# Mutating a minibinder against a bacterial acetyltransferase

The target is bacterial 2,3,4,5-tetrahydropyridine-2,6-dicarboxylate N-acetyltransferase.

Target sequence: MILPFRGTWPKIAETAFVEESAAVIGDVEIGEHSSIWFHAVVRGDVHFVRIGSYTNIQDGAVVHVTGGRFPALIGDRVTVGHRAIVHGCTVGNECLIGMGAILLDGVVVGERSLIAAGAVVREGTVVPPGSLVAGVPARVVRALSEEEWRRIEGGWRSYCELKDHYLAERGRSGR

Starting binder: DDVIDALDKQTDPGYEGIAKNLRSAVRKAMKGGKSYAKQAYSIVKTVRDLVKKFAKTPSDKKFLKILEKALKVLKKLQ

The two are predicted to dock like this:
């Protein structure tokens, strides 16, 4: 469901997919070919959210903000895994945010980084580009391997194809 | 110094928390040598690239100019 907040409506690219059970509220922009999945919450009420193109926000994930101080900025070709929390932070292009990971206010994730499943990235943490980050509290573990790199690319490409199947089915059902 | 002052004075809605964090990174780069400058450059570049992508308001564009100045300074420190 797509809802306004205080008269501000989400701006969602025509080629993007927002699943009916997802909640997208307020000052949110979503780029071309991006997708917001089952029961995800993207809430731009007390501040703004910007999501690039070819990005997927998976089932049950939460993107929220801190009013007046921290927007959520998520780049292109990003995967935000199942039940991840991206709160008031900046995620560079071509990152993978592992399922169940928590990114807190002021975090900056450099492009082409992988945040491992279940990691808790504390406020203000800066992740250099190309990093593998893991743990509670999370730390930079090492540089990404070439194989992990290919997995990140494969992931967002798969979701772009998958959302097209969902959009086609919606068109056949008239929804 | 001019970049640090500009980041300090960034009180416009939307970017205050980010600007404060970037100022800290730039200060470390000015004191700490090439590795801090390289790290700060990548951080500021990540933010700049996204702000540039989404920039619409005068406030967005003002912040973008500050970020671009910061990148130039940090590049020279490397």

All structures and outcomes here are computed predictions about the interface, not measurements.

## Trial 1: Tyr15 to Leu, Leu50 to Phe, Phe54 to Met

Q: What happens when three hydrophobic binder residues change shape?

A: The design is predicted to bind far worse, with no reliable placement on the target. Originally, Tyr15 meets target Phe48, Leu50 covers target Leu73, Gly75 and Thr90, and Phe54 lies along target Arg50, Ile51 and Gly52. Shape may matter as much as hydrophobicity. The start remains the running best.

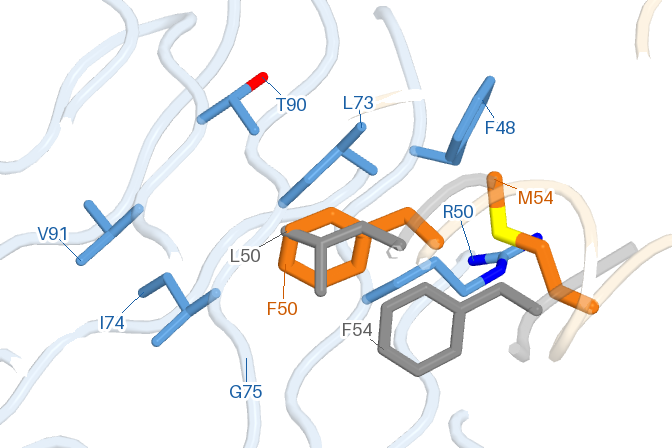
Leu50 to Phe and Phe54 to Met, old side chains gray and new orange, with target residues including Arg50 and Leu73 in blue. Here and below, any dashes link polar atoms that lie close in one sampled model; only those that persist from model to model count as bonds in the text.

## Trial 2: Leu22 to His, Ser35 to Pro, Leu50 to Val

Q: What about a smaller residue at position 50, in the binder's third helix?

A: The modelled interaction gets weaker. Valine keeps target Leu73 and Gly75 but no longer reaches Thr90. The other mutated positions have no lasting target contact, though they could affect the fold.

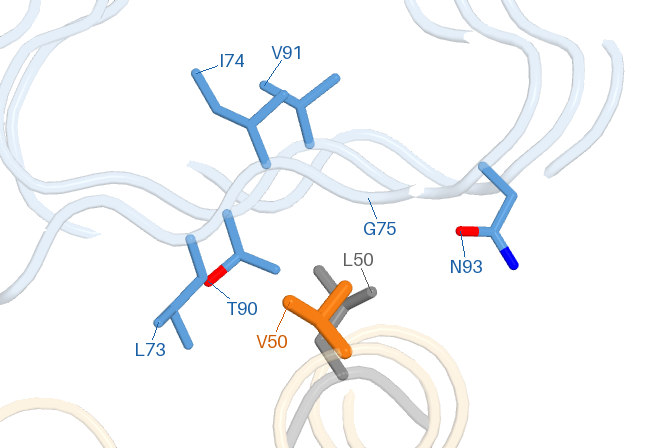
Leu50 to Val beside target Leu73, Gly75 and Thr90.

## Trial 3: Glu16 to Asp, Gly17 to Asn, Ser42 to Thr

Q: How do polar replacements in the second and third helices fare?

A: They are predicted to impair binding. Asn17, like the glycine, hydrogen-bonds to the backbone of target Arg69, and Thr42 touches target Val126 as well as Pro129. But binder Val47 loses target Val108, and binder Leu50 loses target Thr90, which may outweigh the gains.

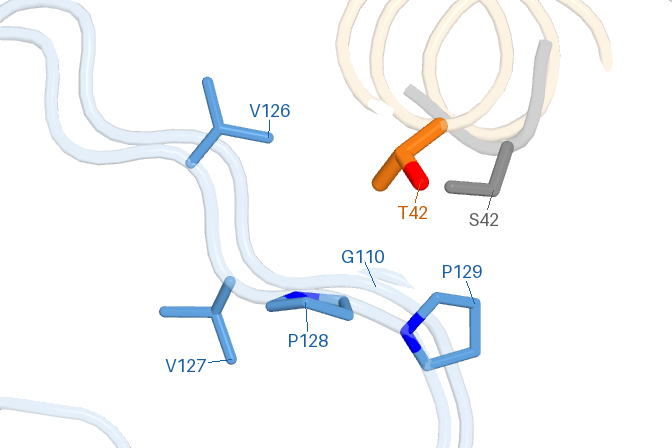
Ser42 to Thr near target Val126 and Pro129.

## Trial 4: Gly14 to Val, Thr46 to Leu, Lys53 to Leu

Q: Does a greasier binding face help?

A: Predicted binding is far worse, and no dependable complex emerges. Leucine cannot keep Lys53's salt bridge to target Asp76. Added bulk might also disturb Gly14's backbone hydrogen bond to target His47, or fit poorly where Thr46 meets target Val108.

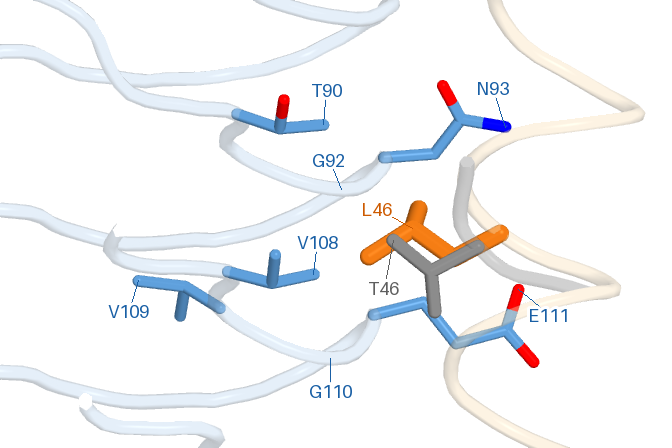
Thr46 to Leu near target Thr90 and Val108.

## Trial 5: Thr46 to Asn, Leu50 to Ile, Lys53 to Leu

Q: What if three successive turns of the third helix change together?

A: The modelled interaction gets much weaker, leaving the binder's position uncertain. The salt bridge to target Asp76 is again impossible, but the side chains facing target Val108 and Leu73 change too, so the cause is unresolved.

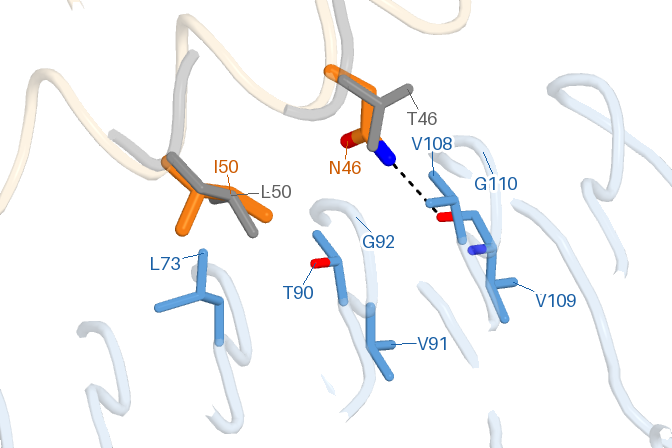
Leu50 to Ile and Thr46 to Asn, with target Leu73, Thr90 and Val108.

## Trial 6: Gly14 to Val, Asn21 to Tyr, Leu50 to Phe

Q: Is there room for three larger side chains?

A: This variant is predicted to bind far worse, without a trustworthy arrangement to inspect. Asn21 only grazes the target, whereas Leu50 already rests against it, so a ring at 50 might cause crowding.

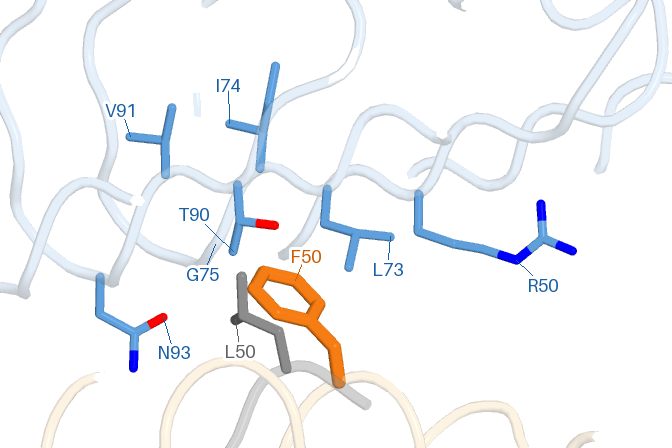
Leu50 to Phe facing target Leu73, Gly75 and Thr90.

## Trial 7: Gly17 to Asp, Lys53 to His, Phe54 to Tyr

Q: What follows from shifting charge and adding a hydroxyl at the interface?

A: The mutations are predicted to impair binding severely, and the new contacts cannot be placed. Mostly neutral histidine is probably a poor partner for target Asp76, while replacing Gly17 could disturb its backbone bond with target Arg69.

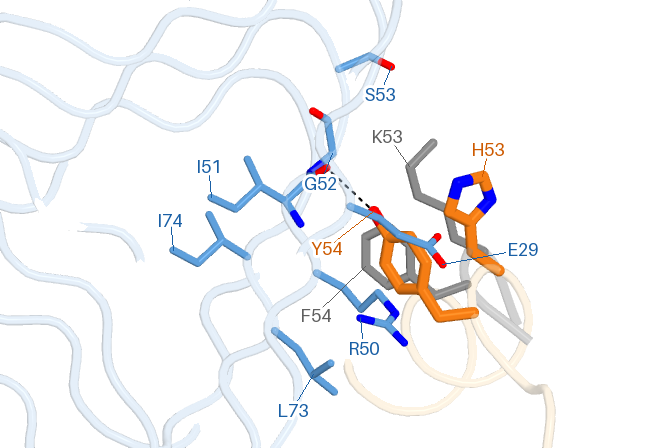
Phe54 to Tyr and Lys53 to His near target Arg50, Gly52 and Ser53.

## Trial 8: Glu16 to Phe, Ile43 to Thr, Lys56 to Leu

Q: Suppose two charged residues turn hydrophobic and a hydrophobic one turns polar?

A: Predicted binding is about the same, so the start stays the running best. Position 16 still skims target Gly68 and Arg69, and Thr43 keeps target Val108 and Val126. Replacing the binder's loop residue Lys56 removes both a salt bridge to target Glu29 and a like charge near target Lys11, effects that may cancel.

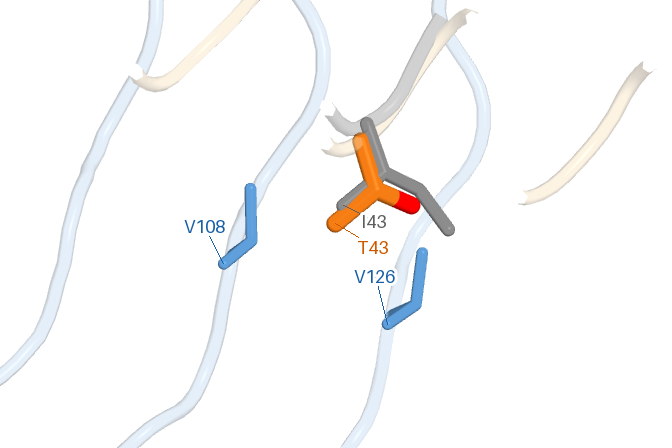
Ile43 to Thr against target Val108 and Val126.

## Trial 9: Leu50 to Asp, Lys53 to Glu, Lys56 to Phe

Q: How does the target receive a more acidic third helix?

A: The modelled interaction becomes far weaker, with no credible docking. Asp50 would bury a charge against target Leu73, and Glu53 would face the negative target Asp76. Both are plausible penalties.

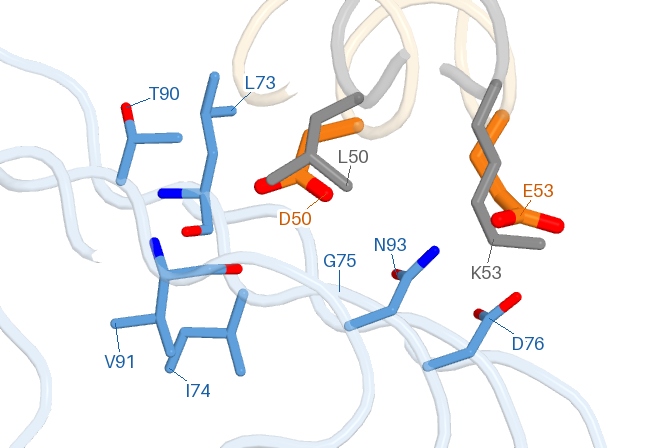
Leu50 to Asp and Lys53 to Glu, with target Leu73 and Asp76.

## Trial 10: Asn21 to Gln, Gln39 to Leu, Ile43 to Ala

Q: What comes of a longer amide in the second helix and rearranged hydrophobic bulk in the third?

A: The design is predicted to bind better and becomes the running best. Where asparagine hardly reaches, Gln21 hydrogen-bonds to the backbones of target Gly106 and Gly124. Leu39 settles on target Val126 and Pro128, which glutamine leaves unengaged. Ala43 gives up target Val108 but keeps Val126, and binder Leu50 gains target Ile74. Added reach and hydrophobic packing probably help, though no mutation is tested alone.

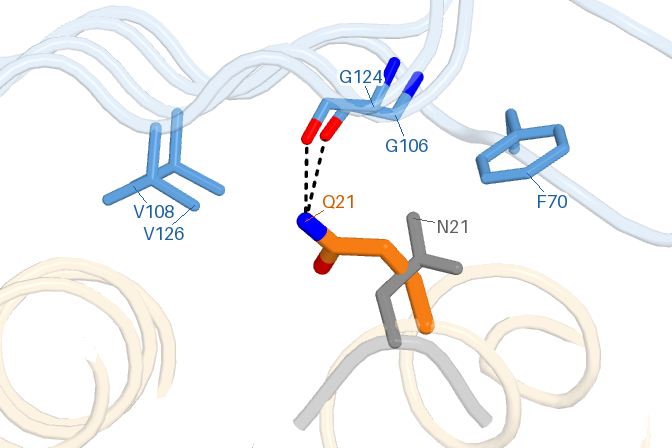
Asn21 to Gln among target Phe70, Gly106 and Gly124.

## Trial 11: Leu39 to Asp, Lys53 to Arg, Phe54 to Leu

Q: How does the new running best take an acid, a different base and a lost ring?

A: It is predicted to bind worse. Arg53 keeps the bridge to target Asp76 and hydrogen-bonds to target Ser53. However, Asp39 only brushes target Val126, and Leu54 holds target Arg50 without Ile51 or Gly52. Lost packing is the likely cost.

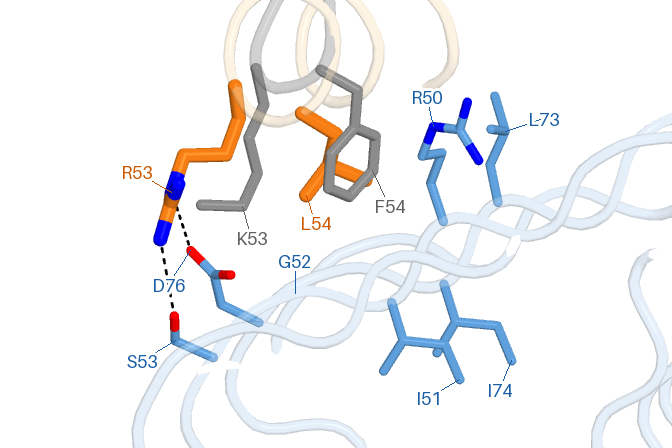
Phe54 to Leu and Lys53 to Arg beside target Arg50, Ser53 and Asp76.

## Trial 12: Ala43 to Tyr, Leu50 to Ala, Lys56 to Arg

Q: Can bulk move from binder position 50 to 43?

A: The modelled interaction weakens. Tyr43 reaches target Val108, but Ala50 retains only target Leu73, and binder Leu39 loses target Val126 and Pro128. Arg56 still pairs with target Glu29 while sitting near the positive target Lys11 and Arg50. The added packing apparently cannot repay the losses.

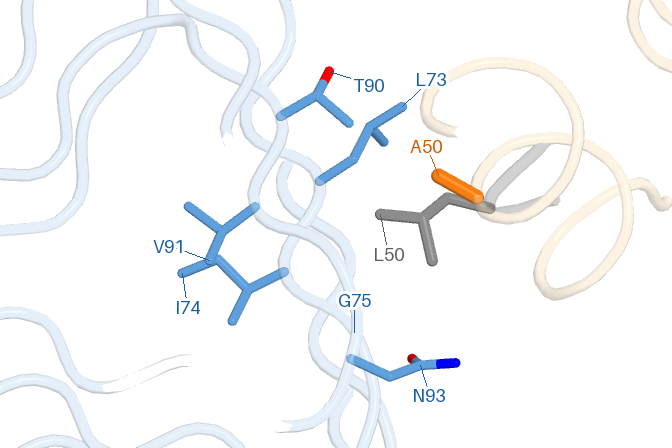
Leu50 to Ala opposite target Leu73, Ile74, Gly75 and Thr90.

## Trial 13: Asp8 to Glu, Lys62 to Glu, Lys69 to Arg

Q: Do these charged residues in the binder's first and fourth helices matter?

A: Predicted binding is essentially unchanged, and the mutations are not kept. None of these positions holds a target contact before or after, which may be why even a charge reversal is tolerated.

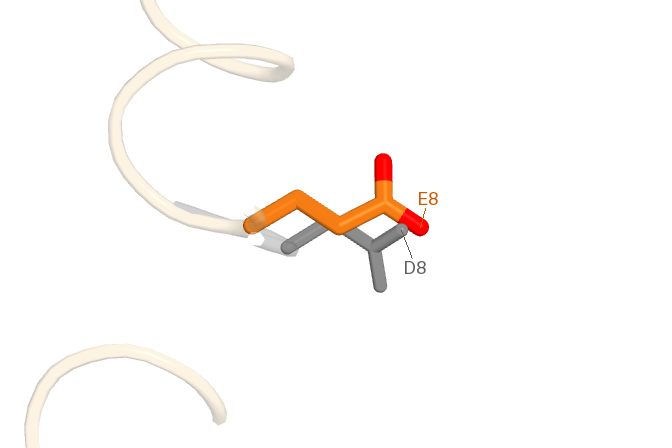
Asp8 to Glu, with no target residue near enough to draw.

## Trial 14: Asp8 to Glu, Leu22 to His, Lys38 to Ile

Q: And one mutation in each of the first three helices?

A: The modelled interaction stays about level, and the running best stands. These positions do not engage the target. Nearby, binder Gln21 trades its hydrogen bond to target Gly124 for contact with target Phe70.

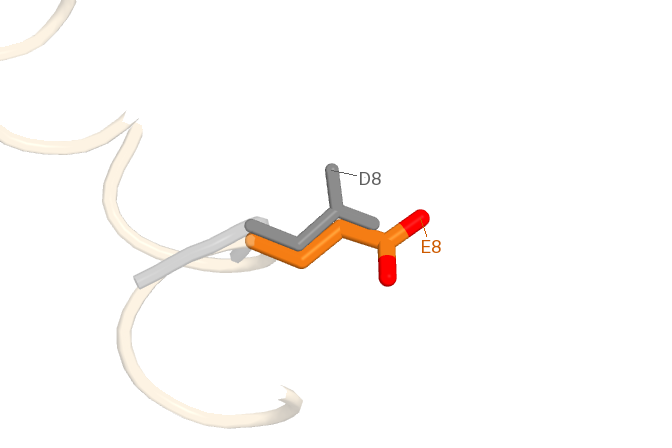
Asp8 to Glu, too far from the target for any of its residues to appear.

## Trial 15: Tyr15 to Phe, Leu50 to Ile, Phe54 to Met

Q: Are similar hydrophobic side chains interchangeable here?

A: These are predicted to impair binding. Phe15 preserves the contact with target Phe48, but Ile50 loses target Ile74 and Thr90, and Met54 loses target Ile51 and Gly52. Isoleucine matches leucine in size, so its branching near the backbone may be the poorer fit.

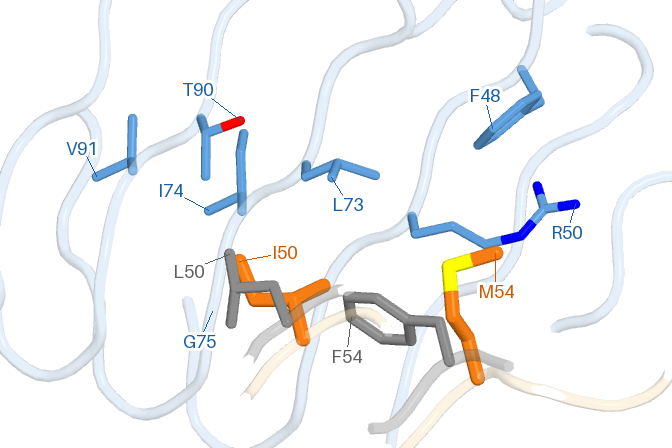
Leu50 to Ile and Phe54 to Met near target Arg50, Leu73 and Thr90.

## Trial 16: Val47 to Thr, Asp60 to Glu, Lys65 to Arg

Q: What does a hydroxyl in the third helix do, alongside charge-preserving swaps in the fourth?

A: The modelled interaction gets stronger, making this the running best. Val47 leans on target Thr90 and Val108, whereas Thr47 only skims Thr90, and positions 60 and 65 stay off the interface. Binder Ile18 gains target Phe70, but Gln21 loses its bond to target Gly124 and binder Ser42 leaves target Pro129. These contacts do not explain the gain.

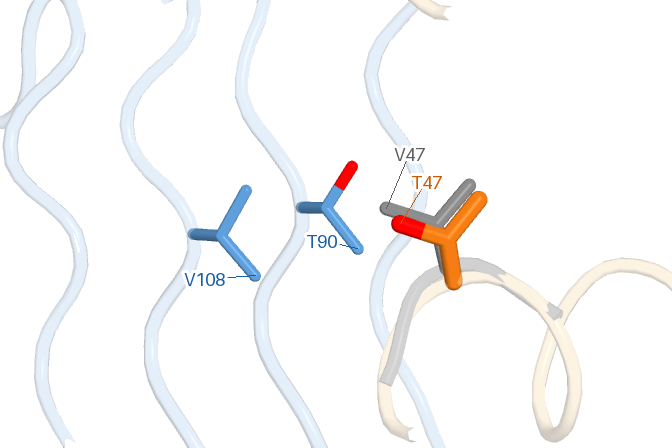
Val47 to Thr beside target Thr90 and Val108.

## Trial 17: Ile18 to Tyr, Ala43 to Asp, Leu50 to Trp

Q: How do two large rings and an acid fare at packing positions?

A: The design is predicted to bind far worse and finds no convincing placement. Ile18 and Leu50 already fit against the target, so rings may overfill those sites. Asp43 would put charge against target Val108 and Val126, both of which Ala43 now touches.

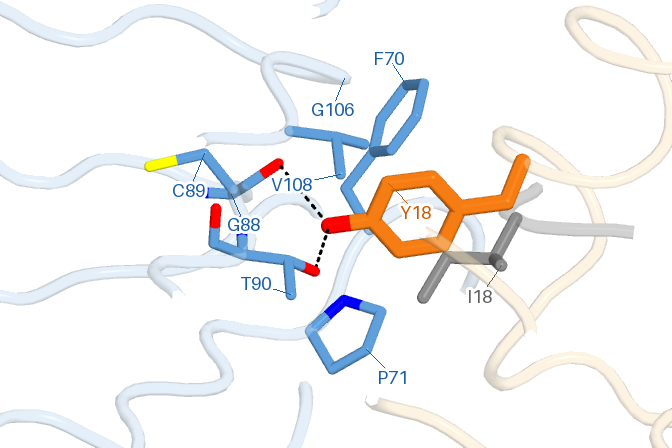
Ile18 to Tyr near target Phe70 and Pro71.

## Trial 18: Lys45 to Arg, Thr46 to Val, Lys53 to Val

Q: What if the third helix takes an arginine and two valines?

A: Predicted binding gets worse. Arg45 forms a salt bridge with target Glu111, which lysine scarcely reaches, and Val46 keeps target Val108. But Val53 loses target Gly52 and Asp76, and binder Leu50 slips off target Thr90. The new bridge seemingly cannot compensate.

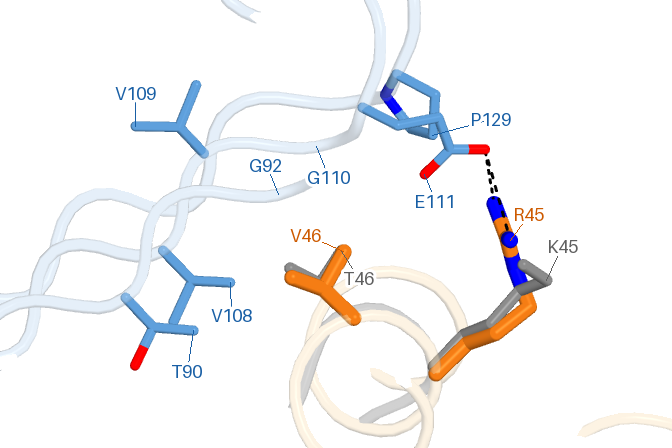
Thr46 to Val and Lys45 to Arg, with target Val108 and Glu111.

## The final design

The overall best comes from trial 16 and is predicted to bind far better than the start. It carries Asn21 to Gln, Gln39 to Leu, Ile43 to Ala, Val47 to Thr, Asp60 to Glu and Lys65 to Arg.

Final binder: DDVIDALDKQTDPGYEGIAKQLRSAVRKAMKGGKSYAKLAYSAVKTTRDLVKKFAKTPSEKKFLRILEKALKVLKKLQ

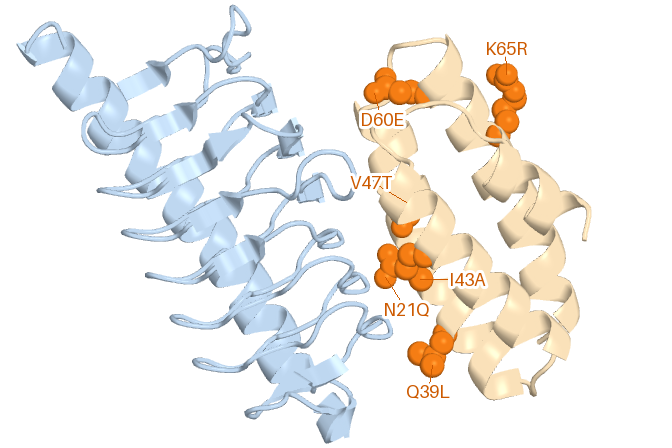
The final complex, target pale blue and binder pale orange, with mutated side chains as orange spheres.

## What this target wants

Because mutations come in groups, preferences at single positions are inferences. The predictions favor a third helix presenting Leu50 to target Leu73, Ile74, Gly75 and Thr90, a positive residue at 53 to target Asp76, and Phe54 to target Arg50, Ile51 and Gly52. Hydrophobic Leu39 suits target Val126 and Pro128, while modest, uncharged residues at binder 43 and 46 suit target Val108.

They also favor glutamine at binder 21, long enough to reach the backbone of target Gly106. Binder Gly14 and Gly17 supply backbone hydrogen bonds, Tyr15 covers target Phe48, and binder Ile18 meets target Phe70 and Pro71.

The predictions argue against resizing or reshaping binder Leu50 or Phe54, removing the positive charge at 53, and placing acids at 39, 43 or 50, where the target offers a largely hydrophobic surface.